Designing a nanobody against a zinc ribbon-containing protein

The target is a zinc ribbon-containing protein from Betaproteobacteria, possibly a single domain of it: MTGAFMENAQEKQTREQAESQYDRFVTRFREALEASQAKGREALDASMATARENMVALGEISTEQGKLFGEYLKRDLAQTAKDMEHLGEEAKERFHPSRVGAGALAATAAAFRLFGQSLLALSAKADEALVYNAGEITSAGTLTCLKCGAQMQLKKTSVITACTACQGTIFKKGY

The starting nanobody, numbered sequentially along its chain, is: QVQLQESGGGLVQPGGSLRLSCAASGTTISRHTMGWYRQAPGKERELVASIAGIFLRNYAESVEGRFTISRDNVKNTLYLQMNSLKPEDTAMYYCRDFYRDSWGQGTQVTVSS

Predicted starting complex, target first:
């Protein structure tokens, strides 16, 4: 009996609260970024700091959670930039009209509109670091277990569980 | 180059408590699934507890309610708090990093009256 993560009702409530808090963090990041007149990496970093500090000041998340949410968002932005690079230039104009979840995708669209080249450079440097681990939080998408290749479909922002097929804990996202 | 160094084992009476530590160097464990295993003489090594992120924890049925896994990401250290120890908990305890597939050398826990 290896690797299966189980939770009671209190743990489930705490997990679901954190998933909702991550969505709010991403929304606040997007709003700060869209209001920003700053350019490039500084605007991304400042907007993340604004979102984090606001939620911490309101008592919605701890300082530790805010640091982790910042790291998860950087990972998600880099992943989305990589995915959009693969879609080619023509497909970007059509933007897949169904924008499930809206949060990270909307934030990434705003970032691309304002900082395209800088965001693509971030994606290129993050290729080997684009790993998703059990226990982390990410937006909707498909995770592929790096141990066995099984896929898990996330329909909304979720805490990543161990692989249901093999209990592996390391994933990639995309396809 | 990755090193996991366990400490905190020792001799304790039944009903007592110990806290094991696993200090990691050469890697940052904050994003890794980590675990504690134990092996009693003549028995197979078994998973005792594991932790992933902030929210996911798993425990062997034999230790549920008595042992608590945690980690301090600032100190880059994994912990196992063991309460209400029983003679059956006597074993060598090992820290494992599932991401790196790395193991520590182990620390002995002996529960004896």
């Amino acid at each position: 009996m290896t690797g299966a993560f189980m939770e009671n009702a209190q743990e489930k409530q705490t997990r679901e609260q954190a998933e909702s808090q991550y969505d709010r963090f991403v929304t606040r990041f997007r709003e700060a970024l869209e209001a920003s007149q700053a350019k490039g990496r500084e605007a991304l970093d400042a907007s993340m700091a604004t979102a984090r500090e606001n939620m911490v000041a309101l008592g919605e998340i701890s300082t530790e959670q805010g640091k982790l949410f910042g790291e998860y968002l950087k990972r998600d932005l880099a992943q989305t930039a990589k995915d959009m690079e693969h879609l080619g230039e023509e497909a970007k104009e059509r933007f897949h009209p169904s924008r499930v979840g809206a949060g990270a995708l909307a934030a990434t669209a705003a970032a691309f509109r304002l900082f395209g080249q800088s965001l693509l450079a971030l994606s290129a440097k993050a290729d080997e670091a684009l790993v998703y681990n059990a226990g982390e939080i990410t937006s909707a998408g498909t995770l592929t277990c790096l141990k066995c290749g099984a896929q898990m479909q996330l329909k909304k922002t979720s805490v990543i569980t161990a692989c249901t097929a093999c209990q592996g804990t390391i994933f990639k996202k995309g396809y | 180059q990755v090193q996991l160094q366990e400490s905190g084992g020792g001799l304790v009476q039944p009903g007592g408590s110990l806290r094991l530590s696993c200090a990691a160097s050469g890697t940052t464990i904050s994003r890794h699934t980590m675990g504690w295993y134990r092996q009693a003489p003549g028995k197979e090594r078994e998973l005792v507890a594991s932790i992933a992120g902030i929210f996911l924890r798993n425990y062997a049925e034999s230790v549920e309610g008595r042992f608590t896994i945690s980690r301090d990401n600032v100190k880059n250290t994994l912990y196992l708090q063991m309460n209400s120890l029983k003679p059956e908990d006597t074993a060598m305890y090992y820290c494992r990093d599932f991401y790196r597939d790395s193991w520590g050398q182990g620390t002995q826990v002996t529960v004896s009256s």

All structures and outcomes described here are computed predictions, and none comes from an experiment.

The first mutant, R57->L in the binder's CDR2, has no predicted effect on binding. Arginine only grazes the target's F5 and M6, and leucine keeps just the light touch on F5. Neither side chain appears to contribute much, and the starting design remains the running best.

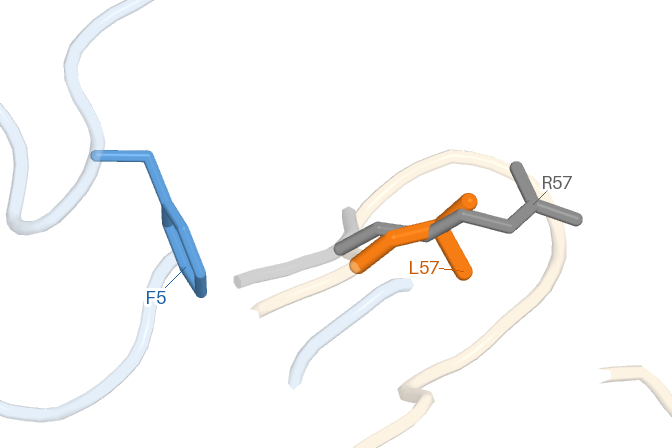
R57->L beside the target's F5, with the old side chain in gray, the new one in orange and target residues in blue. Dashes in these pictures mark polar contacts in a single prediction; the discussion ignores those that don't recur across predictions.

R31->K, in CDR1, is predicted to preserve affinity compared with the running best. Arginine forms a salt bridge with the target's E136 and a hydrogen bond to the backbone of V131, but sits near the like charge of the target's R75. Lysine merely brushes the target's N133 and E136. The pose also shifts: the binder's L47, F55 and R57 pick up the target's F5, F69 and E11, respectively, while F55 leaves T14. These gains may offset the losses, and R31 stays.

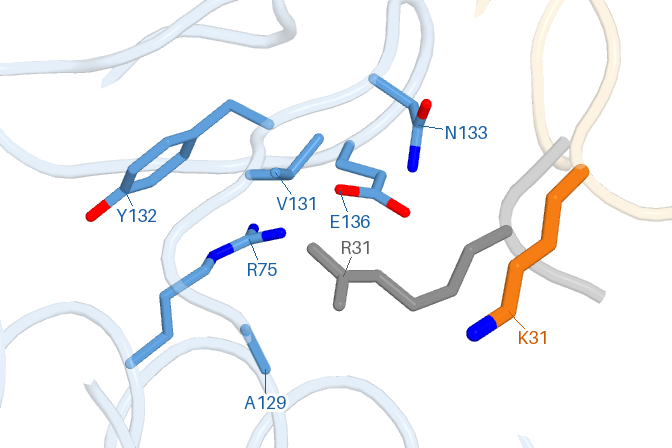
R31->K with the target's R75, V131, N133 and E136.

The mutant combining L56->R in CDR2 and Y99->F in CDR3 is expected to bind less strongly. In the running best, L56 lies against the target's F5, G135 and V159, and Y99 against its I170. The mutant cannot be placed reliably on the target, so its contacts are unknown. A charge on that nonpolar patch could be costly, but the loss of the tyrosine hydroxyl may matter too. Neither replacement is kept.

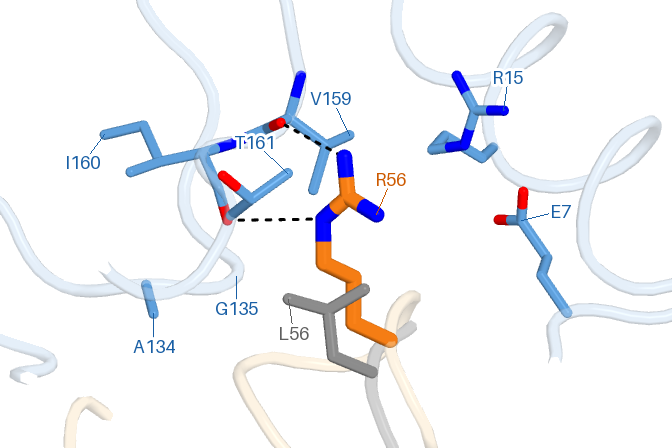
L56->R with the target's E7, R15, G135 and V159.

R31->S gives a worse predicted binder, with no dependable pose. Serine is short and neutral, so it cannot reproduce arginine's salt bridge to the target's E136. Since lysine is tolerated, a long, positive side chain seems useful here. R31 is retained.

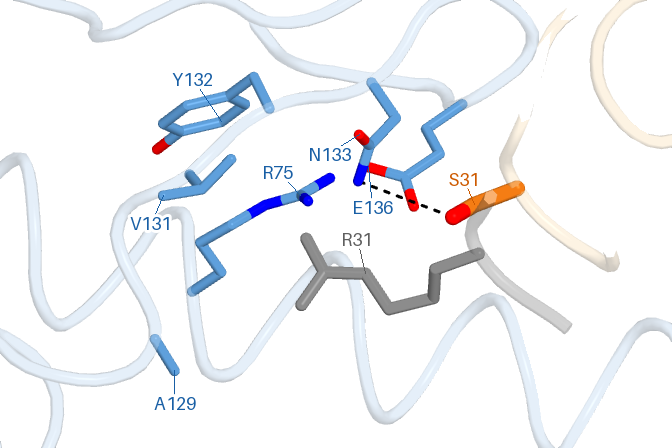
R31->S with the target's R75, V131 and E136.

Together, R57->T and N58->L in CDR2 are predicted to be unfavorable, and the binding pose becomes uncertain. R57 makes only glancing contact, whereas N58 rests against the target's A4 and F5. The earlier tolerance of leucine at 57 casts some suspicion on losing the polar N58, although threonine at 57 is not tested alone. Both are dropped.

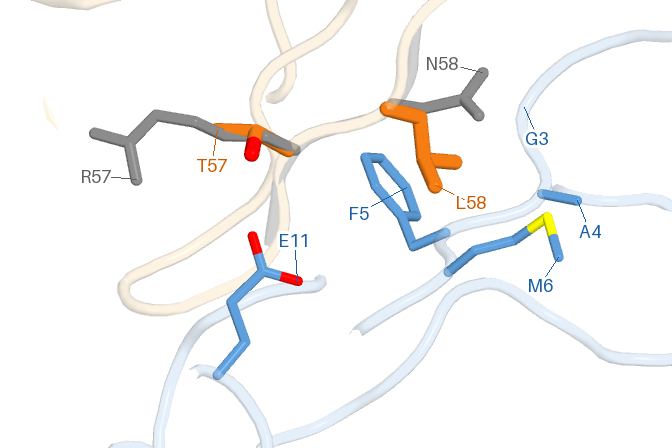
R57->T and N58->L, laid onto the earlier design's pose, with the target's A4, F5, M6 and E11.

S30->G in CDR1 with Y99->N in CDR3 is predicted to enhance affinity. Position 30 has no lasting contact with the target as either residue. At 99, asparagine keeps tyrosine's contact with the target's I170 and adds hydrogen bonds to N133 and T169, while the binder's F55 loses touch with the target's T14. A short amide, able to both donate and accept hydrogen bonds, plausibly suits these polar neighbors, though this mutant cannot separate the two replacements. It becomes the running best.

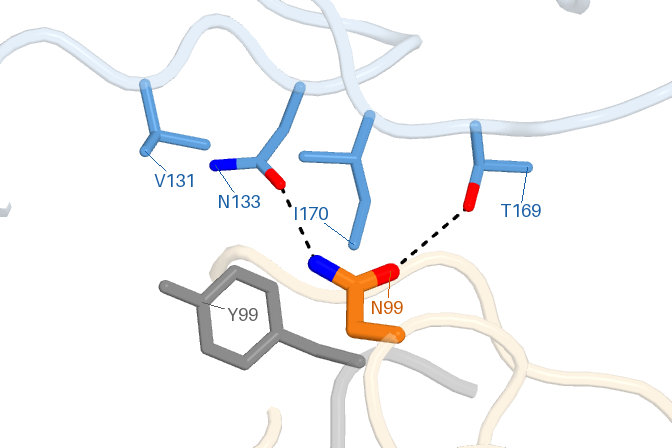
Y99->N with the target's N133, T169 and I170.

The mutant carrying T33->P in CDR1 and I54->R in CDR2 is predicted to bind far less strongly, and no trustworthy pose emerges. Beforehand, T33 touches the target's T169 and I54 its L68. Proline removes a hydroxyl and constrains the backbone, while arginine brings charge to a hydrophobic contact. Either could do the damage, and neither is carried forward.

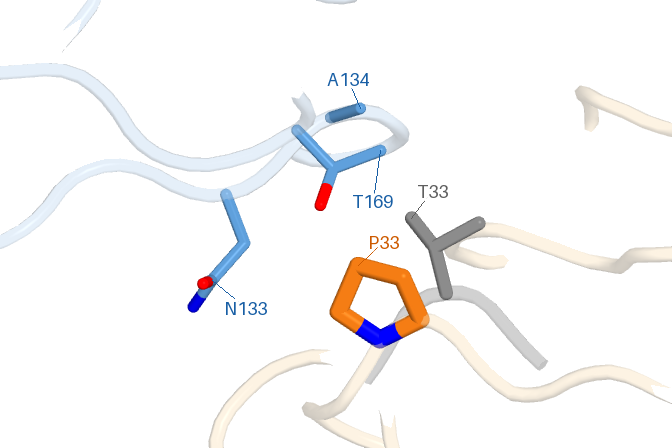
T33->P with the target's N133, A134 and T169.

R31->Y makes a worse predicted binder, whose position on the target is unresolved. Tyrosine removes any repulsion from the target's R75, but also gives up the salt bridge with E136. As both serine and tyrosine fall short where lysine holds up, charge appears more important than bulk. R31 stays.

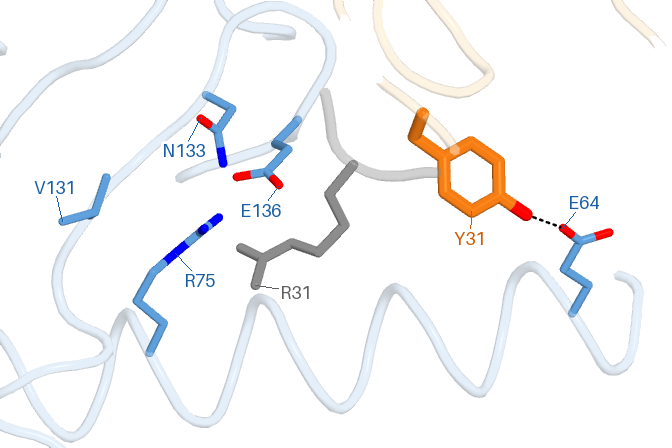
R31->Y with the target's R75, V131 and E136.

Pairing L56->F in CDR2 with F98->L in CDR3 is predicted to be strongly unfavorable, leaving no reliable pose. In the running best, L56 fits against the target's G135 and V159, and F98 just reaches its T169. A rigid ring may crowd the first site, or the smaller leucine may leave the second underfilled. The causes cannot be separated, and both replacements are discarded.

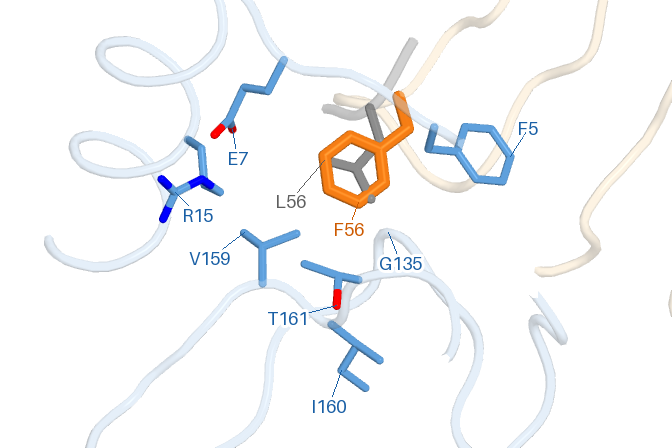
L56->F with the target's F5, G135 and V159.

R100->Y, in CDR3, is predicted to enhance affinity compared with the running best. Neither residue makes steady contact with the target, although the binder's framework residue L47 now meets the target's F5. The contacts at 100 do not explain the gain, which may be an indirect effect on the loop. This mutant is the new running best.

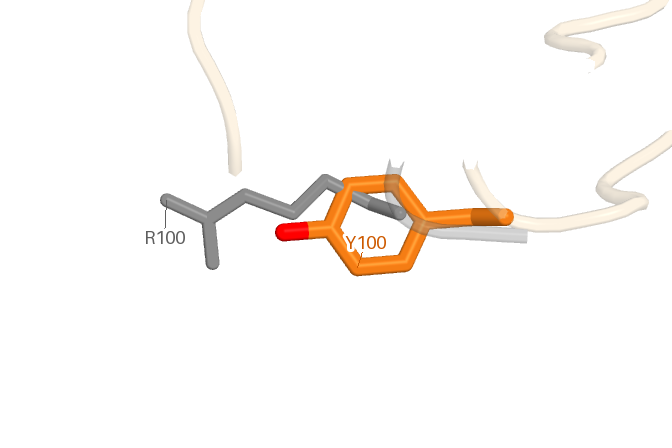
R100->Y, with no target residue close enough to be drawn.

The N99->Q mutant is expected to bind less strongly. Glutamine still touches the target's I170 but loses asparagine's hydrogen bonds to N133 and T169, and the binder's F55 slips away from the target's V159. The same amide on a longer side chain seems to miss its partners in this pose, so N99 is kept.

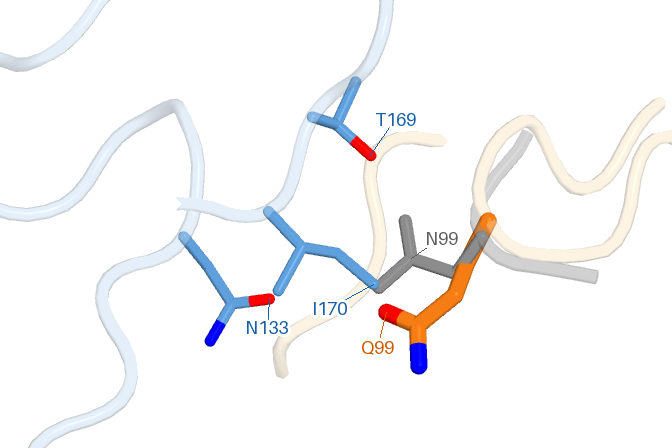
N99->Q with the target's N133, T169 and I170.

G30->S brings no predicted change in binding. Neither residue engages the target consistently. Because this restores the starting serine at no evident cost, it suggests that Y99->N accounts for the gain in their shared mutant. The running best keeps G30.

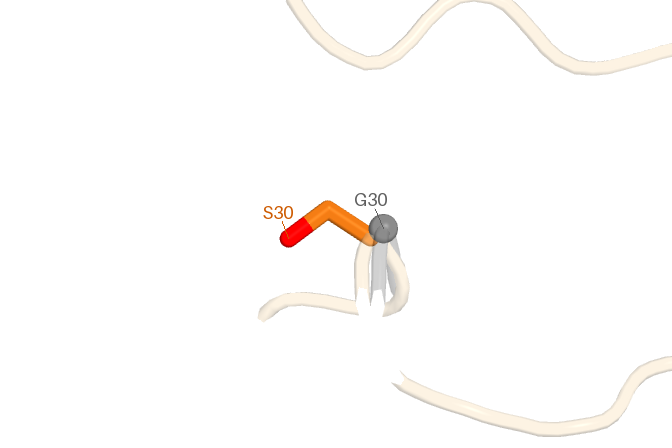
G30->S, with no target residue near enough to be shown.

T33->N is predicted to be strongly unfavorable, and the mutant has no dependable placement. Threonine sits against the target's T169, and asparagine, though also polar, lacks its methyl group and branches farther from the backbone. Together with the result for the proline-containing mutant, this suggests a site that needs threonine's particular shape or hydroxyl. T33 stays.

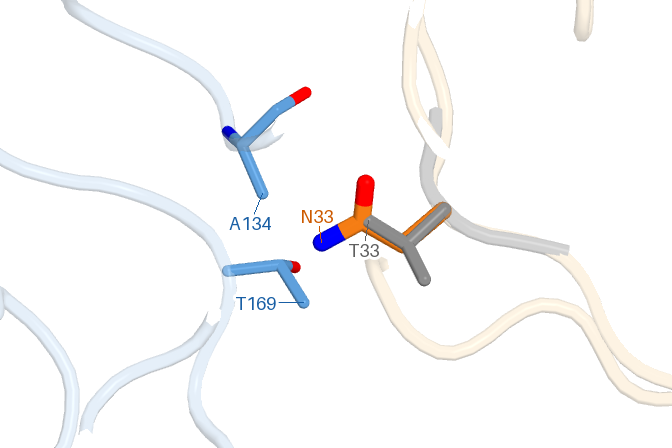
T33->N, laid onto the earlier design's pose, with the target's A134 and T169.

F55->G in CDR2 with F98->W in CDR3 is predicted to enhance affinity. Glycine gives up phenylalanine's contacts with the target's A18, I137 and V159. Tryptophan, in place of a faint touch on the target's T169, lies against both A134 and T169, and its backbone forms a hydrogen bond with T169.

The pose shifts as well. The binder's T33 trades contact with the target's T169 for a hydrogen bond to the A134 backbone, and the binder's A52 and I54 gain the target's G135 and Y72, respectively. The binder's R31 leaves both the attractive E136 and the repulsive R75 of the target. The larger ring may anchor CDR3 while glycine lets CDR2 settle, but neither is tested alone. Both enter the running best.

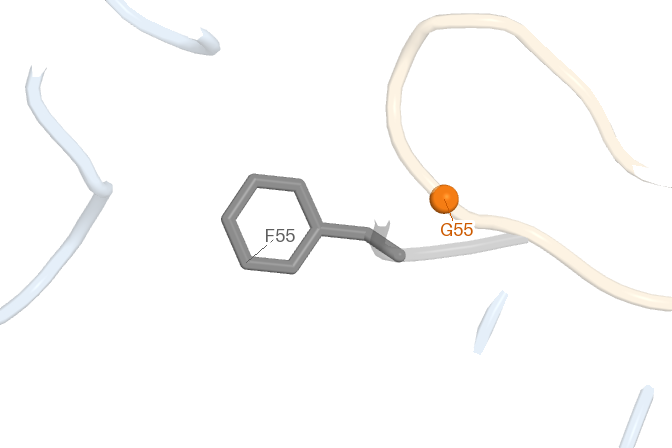
F55->G, with the old binder laid onto the new pose and no target residue close enough to be drawn.

The N99->R mutant is predicted to bind more strongly. By now asparagine has lost its earlier hydrogen bonds and simply rests against the target's N133, as arginine also does. The contacts therefore do not explain the gain. Attraction to nearby acidic target residues such as E128 or E136 is possible, but no salt bridge is seen. The replacement is kept.

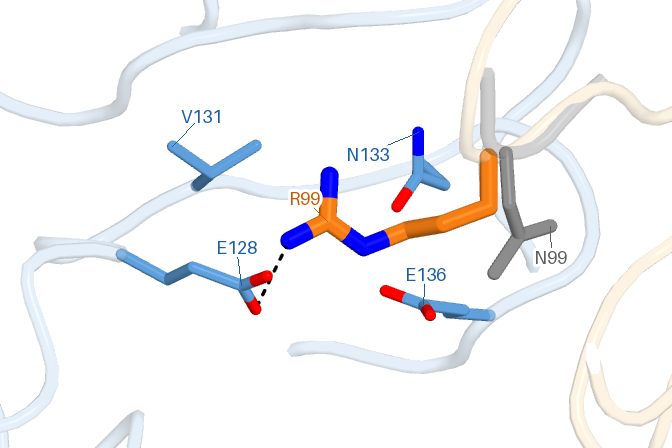
N99->R with the target's E128, V131, N133 and E136.

This mutant is the best design overall, with a confidently modelled interface and far better predicted binding than the start. It carries S30->G, F55->G, F98->W, Y99->R and R100->Y: QVQLQESGGGLVQPGGSLRLSCAASGTTIGRHTMGWYRQAPGKERELVASIAGIGLRNYAESVEGRFTISRDNVKNTLYLQMNSLKPEDTAMYYCRDWRYDSWGQGTQVTVSS

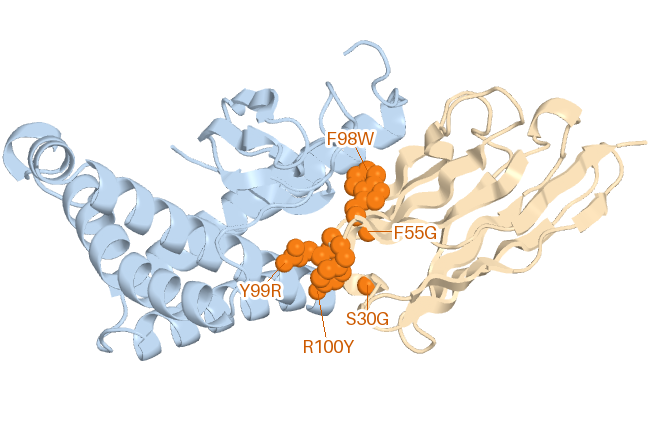
The final complex, with the target in pale blue, the binder in pale orange and side chains that differ from the start as orange spheres.

For this target, the predictions favor a CDR2 with aliphatic side chains at 54 and 56. In the final model, I54 meets the target's L68, Y72 and I137, while L56 meets its T14, R15, A18 and V159. The binder's L47, N58 and A60 gather around the target's F5. Polar partners complete this side, with the binder's N58 and Y59 backbone hydrogen bonding to the target's E11, and the binder's E64 to the target's N8.

In CDR1, the predictions favor threonine at 33, bonded to the target's A134 backbone, and a positive residue at 31, which ends up paired with the target's E71. In CDR3, they favor tryptophan at 98 against the target's A134, A162 and T169, in combination with glycine at 55. Arginine at 99 and tyrosine at 100 are also predicted to help, for less clear reasons, and the binder's R96 bonds to the target's Q167 backbone. Position 30 accepts serine or glycine, and 57 accepts arginine or leucine.

The predictions argue against serine or tyrosine at 31, asparagine at 33 and, in the earlier pose, glutamine at 99. Proline at 33, arginine at 54, arginine or phenylalanine at 56, and leucine at 58 or 98 also call for caution, though each is tested only alongside a second replacement.